# Fitting an antibody Fv to dynein light chain Tctex-type

The site on dynein light chain Tctex-type was a mostly helical surface with little exposed hydrophobic character. Acids and lysines lay close together among threonines and amides, so a binder had to bury polar groups while placing its own charges among neighbours of both signs. All structures and effects described here were computed, and none was confirmed by experiment.

Target sequence: MDDSREESQFIVDDVSKTIKEAIETTIGGNAYQHDKVNNWTGQVVENCLTVLTKEQKPYKYIVTAMIMQKNGAGLHTASSCYWNNDTDGSCTVRWENKTMYCIVSVFGLAV

Starting Fv: VH: EVQLVQSGAEVKKPGESLKISCKGSGYTITKYWMHWVRQAPGQRLEWMGSIYLYYGRLAYNQKFKDRFVFSLDTSVSTAYLQISSLKAEDTAVYYCARERGLFLDYWGQGTTVTVSS VL: DIQMTQSPSSVSASVGDRVTITCSASQGINFFLNWYQQKPGKAPKLLIYHIFILQSGVPSRFSGSGSGTDFTLTISSLQPEDFATYYCQYFGLHPTTFGGGTKLEIK

Predicted starting complex, target first:
């Protein structure tokens, strides 16, 4: 059943699916490779942006991607947004395999 | 297992209409774009357009925005392509295909349409 | 719109040969380039997406490469079942387009 309000919203489950597919299709099945991670982070970001933009919802998007080798080092990140809680949203996916983490955040600001 | 099953072959005369079905199974069809691609005999694949099955949002190749209508019935997990005022040049195999991450990973078997006088 | 040009239009080769098929875009398309295999009377089958990533179940003798506007599909050791037509596809924000196809024939 179509819902025109949902058609125009930031829907976390849909964005999460987009992020997961971008990660899996770009780096799934690979171990960490120092020479390739620059390209992989760029591809994940551009994949996410292109899929989100194709939906033609009234949003500006910010996408960040981090790939970190599993080597015992710790990573802590934080973000904070001053925005409209009723219309704006974000989604972070934390993905991992045996050798690396991939952390992707999407922020959508309604326009 | 993801499957796309299309309706059977059609033989039509110019001026008639037809409606091709594409039934999806093995996945949640309302979370994916469905694309229509045609292939005239001996010719390349030609993208016709797509529909997002949750909202019914459409994107047409400009060449096909006349006489070609995409629609869906989510209650039976089926997308439709309707062609009106058939012409001989519409003779082709018509495929539906599912989009995953900007590539078409599953295709229907194709529906052969022959338009002859 | 983005035009995709494939070459050669056909190629004859023997089992075991290395075969290379090229695809050129009318403008830069980033990584939004896919390859499909189509056998006579069958629907296309996805082989490679986003230049070089093999779809599940595709043999490792298939590989893709390229960047910008110029892309290549390579079959490292041709097998009898590889007799088919191969299509490249642009699939990004602009309307999706396919190349003209390359028919691979066995000598």
């Amino acid at each position: 059943m179509d819902d025109s309000r949902e058609e125009s919203q930031f829907i976390v489950d849909d964005v999460s699916k987009t992020i997961k597919e971008a990660i899996e299709t770009t780096i799934g099945g690979n171990a960490y490779q120092h020479d390739k991670v620059n390209n992989w982070t760029g591809q994940v970001v551009e994949n996410c942006l292109t899929v989100l933009t194709k939906e033609q919802k009234p949003y500006k998007y910010i996408v960040t991607a981090m790939i970190m080798q599993k080597n015992g080092a710790g990573l802590h990140t934080a973000s904070s947004c001053y925005w409209n809680n009723d219309t704006d949203g974000s989604c972070t996916v934390r993905w991992e395999n045996k050798t690396m983490y991939c952390i992707v955040s999407v922020f959508g600001l309604a326009v | 297992e993801v499957q796309l099953v299309q309706s059977g072959a059609e033989v039509k005369k110019p001026g008639e209409s037809l409606k091709i079905s594409c039934k999806g199974s093995g996945y949640t069809i309302t979370k994916y774009w469905m694309h229509w691609v045609r292939q005239a005999p001996g010719q390349r694949l030609e993208w016709m357009g797509s529909i997002y099955l949750y909202y019914g949002r459409l994107a047409y190749n400009q060449k096909f925005k006349d006489r070609f209508v995409f629609s869906l019935d989510t209650s039976v997990s089926t997308a439709y392509l309707q062609i009106s005022s058939l012409k001989a040049e519409d003779t082709a195999v018509y495929y539906c295909a599912r989009e995953r991450g900007l590539f078409l990973d599953y295709w229907g078997q194709g529906t052969t349409v022959t338009v002859s006088s | 719109d983005i035009q995709m040009t494939q070459s050669p239009s056909s190629v004859s080769a023997s089992v075991g040969d290395r075969v290379t098929i090229t695809c050129s875009a009318s403008q830069g398309i980033n990584f939004f380039l896919n390859w499909y295999q189509q056998k006579p009377g069958k629907a296309p089958k996805l082989l490679i997406y986003h230049i070089f990533i093999l779809q599940s179940g595709v043999p490792s003798r298939f590989s893709g490469s390229g960047s910008g506007t110029d892309f290549t599909l390579t079959i490292s050791s041709l097998q009898p079942e590889d007799f088919a037509t191969y299509y490249c596809q642009y699939f990004g924000l602009h309307p999706t387009t396919f190349g003209g196809g390359t028919k691979l024939e066995i000598k």

Residues are numbered sequentially along each chain, not by an antibody scheme, and "heavy-chain" and "light-chain" always refer to the Fv. Each design was built on the working design, the best up to that point, and compared with it.

## Heavy-chain Y32E/R57N and light-chain N30Y

Heavy-chain Y32E/R57N with light-chain N30Y was predicted to bind much more weakly and was dropped. Heavy-chain Y32 had rested against target K17, while heavy-chain R57 had paired with target E7 and hydrogen-bonded to the backbone of target E55 and Q56. Light-chain N30 had only grazed target E46. Losing the arginine's charge and reach was a plausible cause, but no reliable pose emerged to show it.

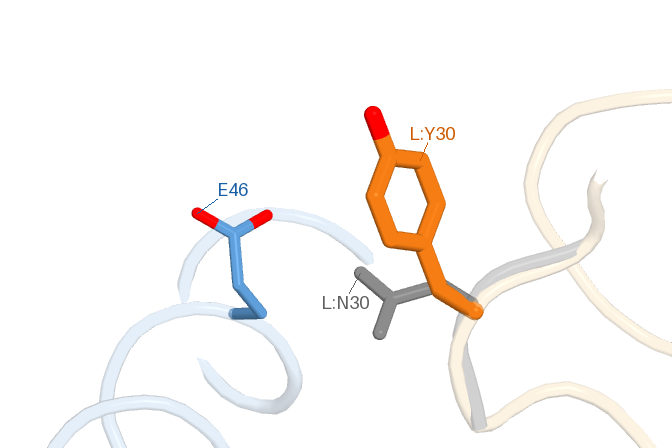
Light-chain N30Y overlaid on the earlier pose near target E46, with the old side chain gray, the new one orange and target residues blue. Throughout, dashed lines are the polar contacts of just the one model drawn; the text counts only contacts that most of the models share.

## Heavy-chain L102Y and light-chain F31S/I53L

Predicted binding fell sharply with heavy-chain L102Y and light-chain F31S/I53L, leaving the working design unchanged. Heavy-chain L102 in CDR-H3 had nestled against target T50, V51 and K54, and light-chain F31 had covered target Q43, E46 and N47. Light-chain I53 had been peripheral. Tyrosine may have crowded the first patch and serine exposed the second, though the complex could not be modelled dependably.

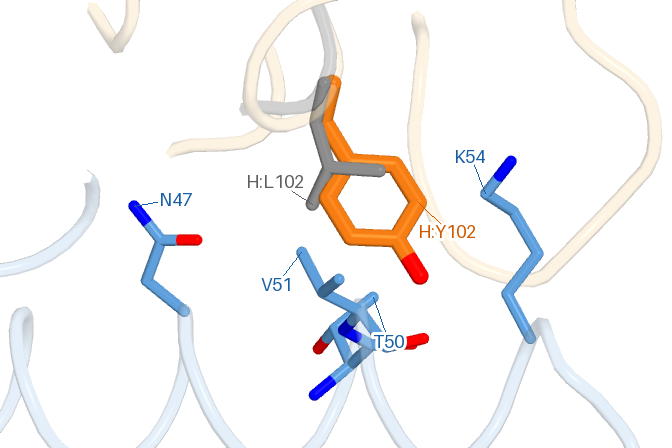
Heavy-chain L102Y overlaid on the earlier pose, with target T50, V51 and K54.

## Heavy-chain R100L and light-chain I53P/G92P/L93R

Heavy-chain R100L with light-chain I53P/G92P/L93R was expected to bind far more weakly and was discarded. Heavy-chain R100 had formed a salt bridge with target E21, and light-chain L93 had lain against target T53 and K54. The prolines could have distorted their loops, and the new arginine could have repelled that lysine. Without a credible pose, these effects could not be separated.

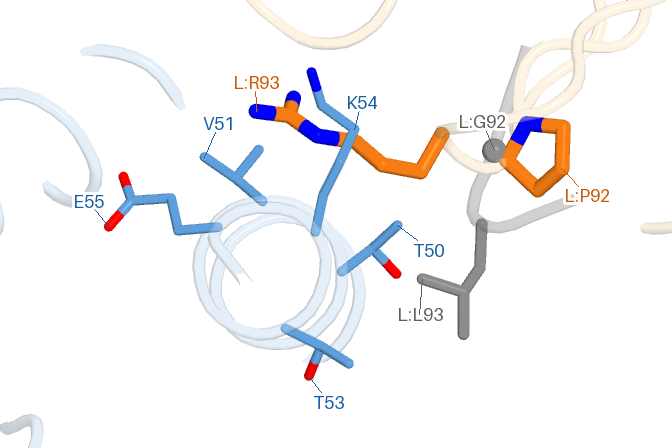
Light-chain G92P/L93R overlaid on the earlier pose, with target T50, T53 and K54.

## Heavy-chain M34T/R57K/R100Y and light-chain L93H

Combining heavy-chain M34T/R57K/R100Y with light-chain L93H gave much weaker predicted binding, and the set was rejected. Heavy-chain M34 had made no steady contact, but the other mutations replaced the partners of target E7, E21 and T53. Lysine keeps arginine's charge while offering fewer hydrogen-bonding geometries, which might have mattered at heavy-chain 57. The new contacts were too uncertain to read.

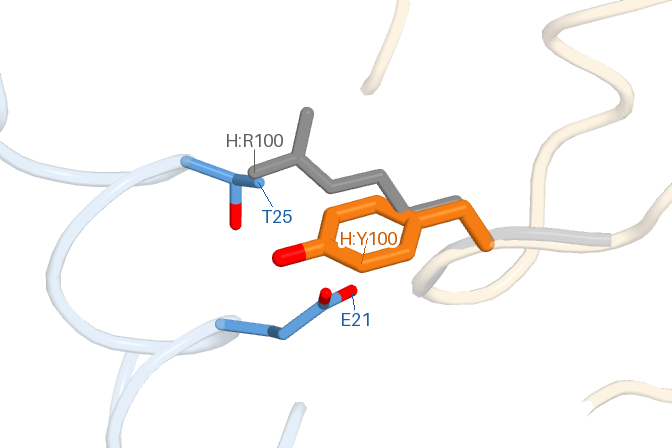
Heavy-chain R100Y overlaid on the earlier pose, with target E21 and T25.

## Light-chain F32D

Light-chain F32D alone was predicted to bind much more weakly, so phenylalanine stayed. Its ring in CDR-L1 had leaned on target T50. No convincing pose remained, probably because aspartate removed that nonpolar cover and brought a negative charge near target E46.

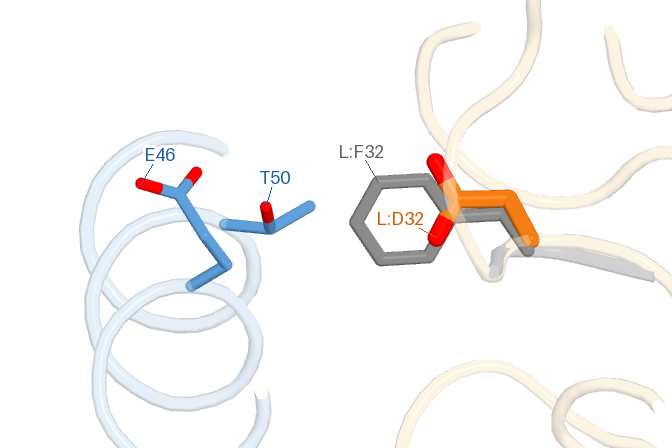
Light-chain F32D overlaid on the earlier pose, with target E46 and T50.

## Light-chain N30R

Light-chain N30R was predicted to bind much more tightly and became the working design. Where asparagine had scarcely reached target E46, arginine lay along it and formed a salt bridge. A longer, positive side chain apparently recruited an underused acid without sacrificing any substantial contact.

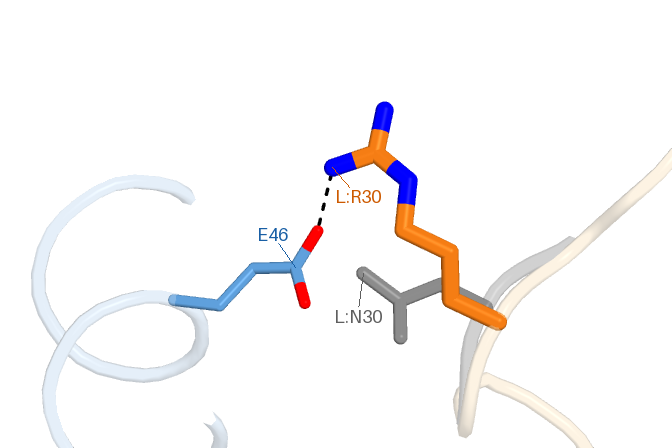
Light-chain N30R beside target E46.

## Heavy-chain Y55R

With heavy-chain Y55R, the Fv was predicted to bind more weakly, and the mutation was not kept. The CDR-H2 tyrosine had rested on target E7. Arginine formed a salt bridge with target D14 but came close to target K57, and heavy-chain R57 lost a hydrogen bond to the backbone of target E7. Repulsion and the missing ring probably outweighed the new ion pair.

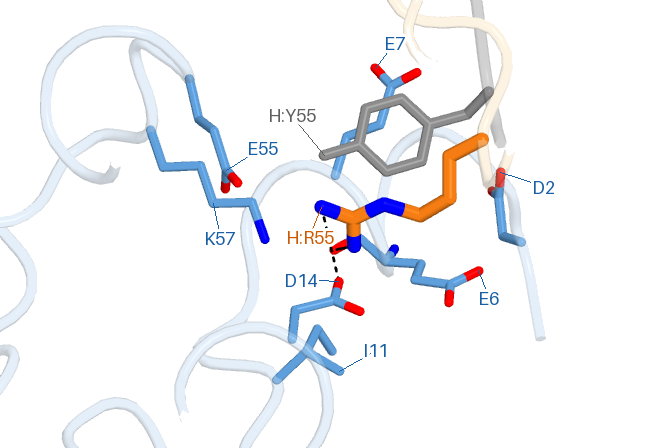
Heavy-chain Y55R among target E7, D14 and K57.

## Heavy-chain G101Q

Heavy-chain G101Q led to tighter predicted binding and joined the working design. Glycine had only brushed target E21 and N47. Glutamine lay across target E21, A22 and T25 and hydrogen-bonded to the backbone of target T18, seemingly filling vacant space while satisfying its amide. Light-chain H50 also gained a hydrogen bond to target N47, although heavy-chain K31, R57 and R100 each lost a contact.

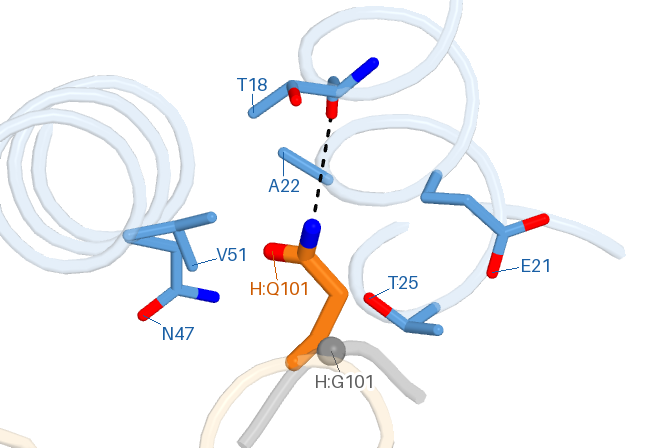
Heavy-chain G101Q with target T18, E21, A22 and T25.

## Heavy-chain R100H/L102F and light-chain F31Q

Heavy-chain R100H/L102F plus light-chain F31Q was predicted to bind far more weakly and was set aside. Histidine was unlikely to preserve the salt bridge to target E21, and glutamine removed the ring over target G42, Q43 and E46. An aromatic residue again replaced the leucine against target T50 and V51, hinting at limited room, but no trustworthy pose supported that reading.

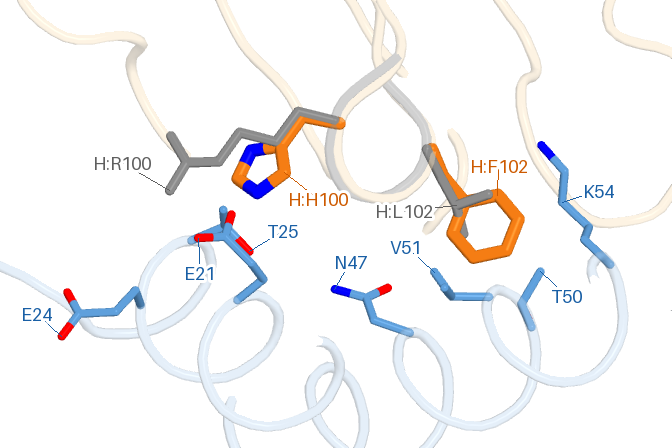
Heavy-chain R100H/L102F overlaid on the earlier pose, with target E21, T25, T50 and V51.

## Heavy-chain Y55W and light-chain F31L/I53D

Much weaker binding was predicted for heavy-chain Y55W with light-chain F31L/I53D, and the working design stood. Heavy-chain Y55 had by then been hydrogen-bonded to target D14 and K57, while light-chain I53 had touched target T26. The mutations removed that tyrosine's hydroxyl, shrank light-chain F31 and put a charge in place of a nonpolar contact. The pose was unresolved, so none could be singled out.

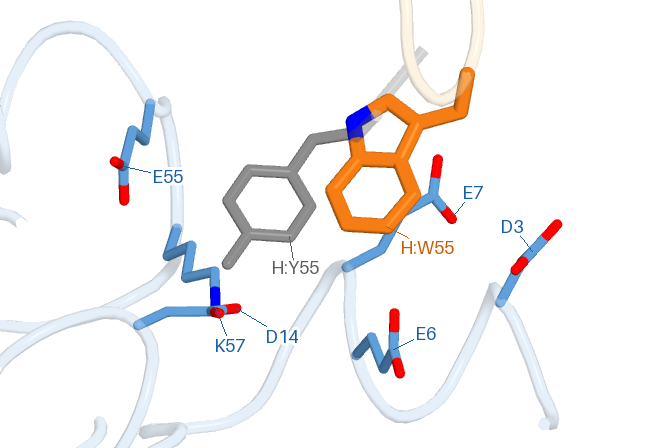
Heavy-chain Y55W overlaid on the earlier pose, with target E7, D14, E55 and K57.

## Heavy-chain Y52E

Heavy-chain Y52E was predicted to bind more weakly and was not carried forward. Tyrosine had made slight contact with target E55, and glutamate made no steady contact at all. Heavy-chain Y54 lost its hold on target D14 and heavy-chain Y55 its packing against target E55, although the heavy-chain K31 backbone regained a hydrogen bond to target K17. An added acid facing an acidic patch may have unsettled CDR-H2.

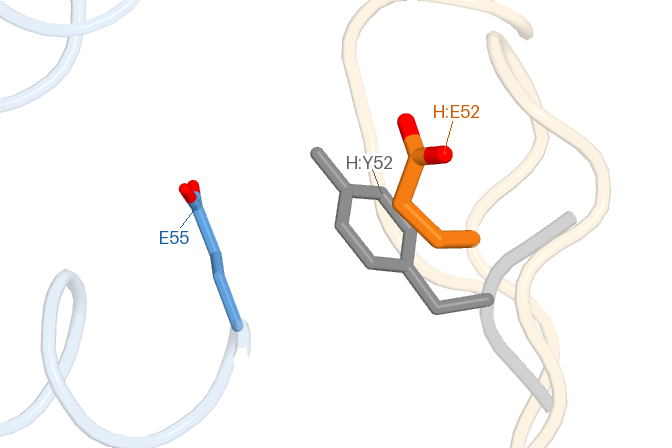
Heavy-chain Y52E near target E55.

## Heavy-chain G56N

Heavy-chain G56N left predicted binding about the same and was not adopted. Glycine and asparagine both just skimmed target E7, suggesting that the position had room for an amide but little use for it.

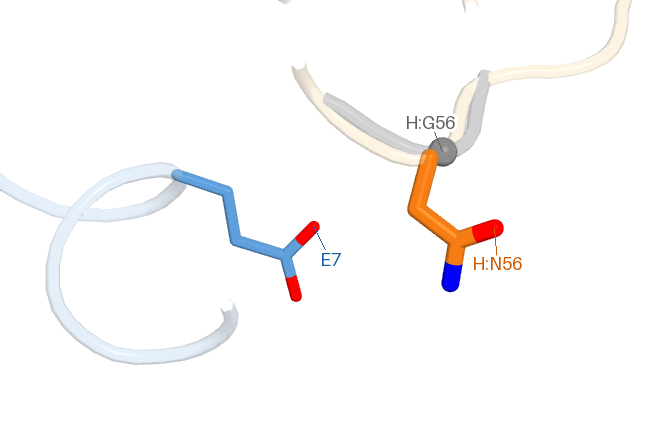
Heavy-chain G56N near target E7.

## Heavy-chain L102N/F103R and light-chain F31L/F32L

The design with heavy-chain L102N/F103R and light-chain F31L/F32L was expected to bind much more weakly and was abandoned. Heavy-chain L102 and F103 had covered target V51 and T25 respectively, and the light-chain rings had spanned the helix from target G42 to T50. Polar or smaller replacements probably stripped away too much packing, though no reliable complex was obtained.

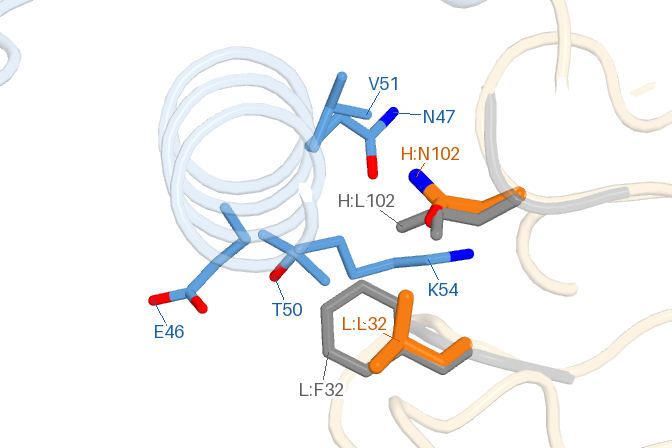
Heavy-chain L102N and light-chain F32L overlaid on the earlier pose, with target E46, T50, V51 and K54.

## Heavy-chain K31D/Y54K/R100L

Heavy-chain K31D/Y54K/R100L was predicted to bind more tightly and became the working design. Heavy-chain K31, originally paired with target D14, had come to sit near the like-charged target K17, and aspartate turned that encounter into a salt bridge. The new heavy-chain K54 paired with target D14, replacing a tyrosine's hydrogen bond and packing.

Heavy-chain L100 gave up the salt bridge to target E21 but lay against it and target T25, while heavy-chain Y32 gained packing and a hydrogen bond with that acid. Better charge matching plausibly helped, though no mutation was isolated. R100L, earlier part of a losing set, was evidently tolerated here.

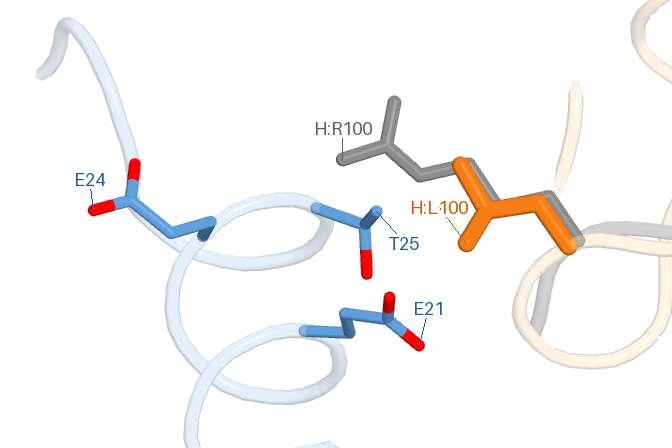
Heavy-chain R100L with target E21 and T25.

## Heavy-chain Y52L/Y55W/G56N and light-chain F91D

Heavy-chain Y52L/Y55W/G56N with light-chain F91D was predicted to bind more tightly, and all four mutations were carried forward. Heavy-chain W55 kept the tyrosine's packing on target E6, E7, E55 and K57 and extended it to target I11 and D14. It traded hydrogen bonds with target D14 and K57 for one with target E55. Heavy-chain L52 loosened contact with that glutamate, and heavy-chain N56 stayed marginal.

In CDR-L3, light-chain D91 formed a salt bridge with target K54, which phenylalanine had hardly touched, and the light-chain G92 backbone hydrogen-bonded to the same lysine. Light-chain F32 gained contact with target N47, while light-chain R30 lost packing on target E46 but kept its salt bridge. The broader ring and new ion pair were likely contributors, with their shares unknown.

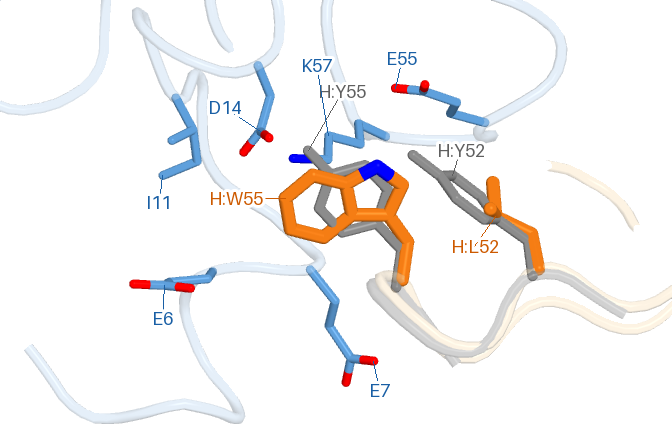
Heavy-chain Y52L/Y55W among target E7, I11, D14, E55 and K57.

## Heavy-chain Y32W and light-chain F31L/D91E

Heavy-chain Y32W with light-chain F31L/D91E was predicted to bind more weakly and was rejected. Heavy-chain W32 still lay against target K17 and E21 but lacked the hydrogen bond to the latter. Light-chain L31 retained target Q43 while losing target G42 and E46, and light-chain F32 lost target N47. Light-chain E91 preserved the salt bridge to target K54, so the missing hydrogen bond and packing seemed likelier causes.

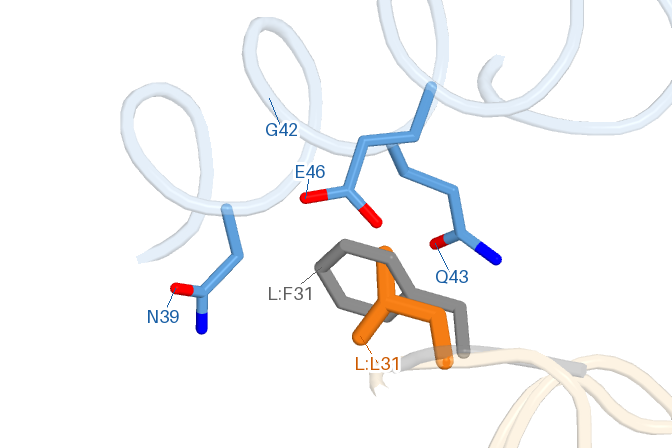
Light-chain F31L with target G42, Q43 and E46.

## The resulting Fv and what the target wanted

The best design carried heavy-chain K31D/Y52L/Y54K/Y55W/G56N/R100L/G101Q and light-chain N30R/F91D. It had a confidently modelled interface and was predicted to bind much more tightly than the starting Fv.

Final Fv: VH: EVQLVQSGAEVKKPGESLKISCKGSGYTITDYWMHWVRQAPGQRLEWMGSILLKWNRLAYNQKFKDRFVFSLDTSVSTAYLQISSLKAEDTAVYYCARELQLFLDYWGQGTTVTVSS VL: DIQMTQSPSSVSASVGDRVTITCSASQGIRFFLNWYQQKPGKAPKLLIYHIFILQSGVPSRFSGSGSGTDFTLTISSLQPEDFATYYCQYDGLHPTTFGGGTKLEIK

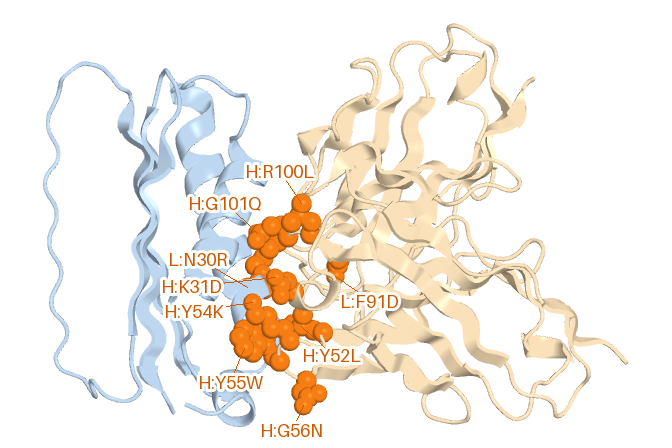
The final complex, with the target pale blue, the Fv pale orange and side chains that differ from the start as orange spheres.

The predictions favored charges matched to individual partners. Positive side chains at light-chain 30, heavy-chain 54 and heavy-chain 57 met target E46, D14 and E7 respectively. An acid at heavy-chain 31 met target K17, and acids at heavy-chain 99 and light-chain 91 shared target K54.

Between these pairs, the models favored close packing: phenylalanines at light-chain 31 and 32 along the target helix bearing E46, leucine at heavy-chain 102 over target T50 and V51, and a broad aromatic at heavy-chain 55. Around target E21 and T25, they favored heavy-chain Q101 and Y32 for combining packing with hydrogen bonds, alongside nonpolar heavy-chain L100 and F103. Among the favorable mutations, only light-chain N30R and heavy-chain G101Q were shown to help alone, and both extended a side chain that had scarcely reached the target.

The clearest things to avoid were aspartate at light-chain 32, glutamate at heavy-chain 52 and arginine at heavy-chain 55, each of which put a charge near a like charge at the cost of a ring. Replacing heavy-chain R57 or L102, or light-chain F31 or L93, also accompanied weaker predicted binding every time, though always alongside other mutations.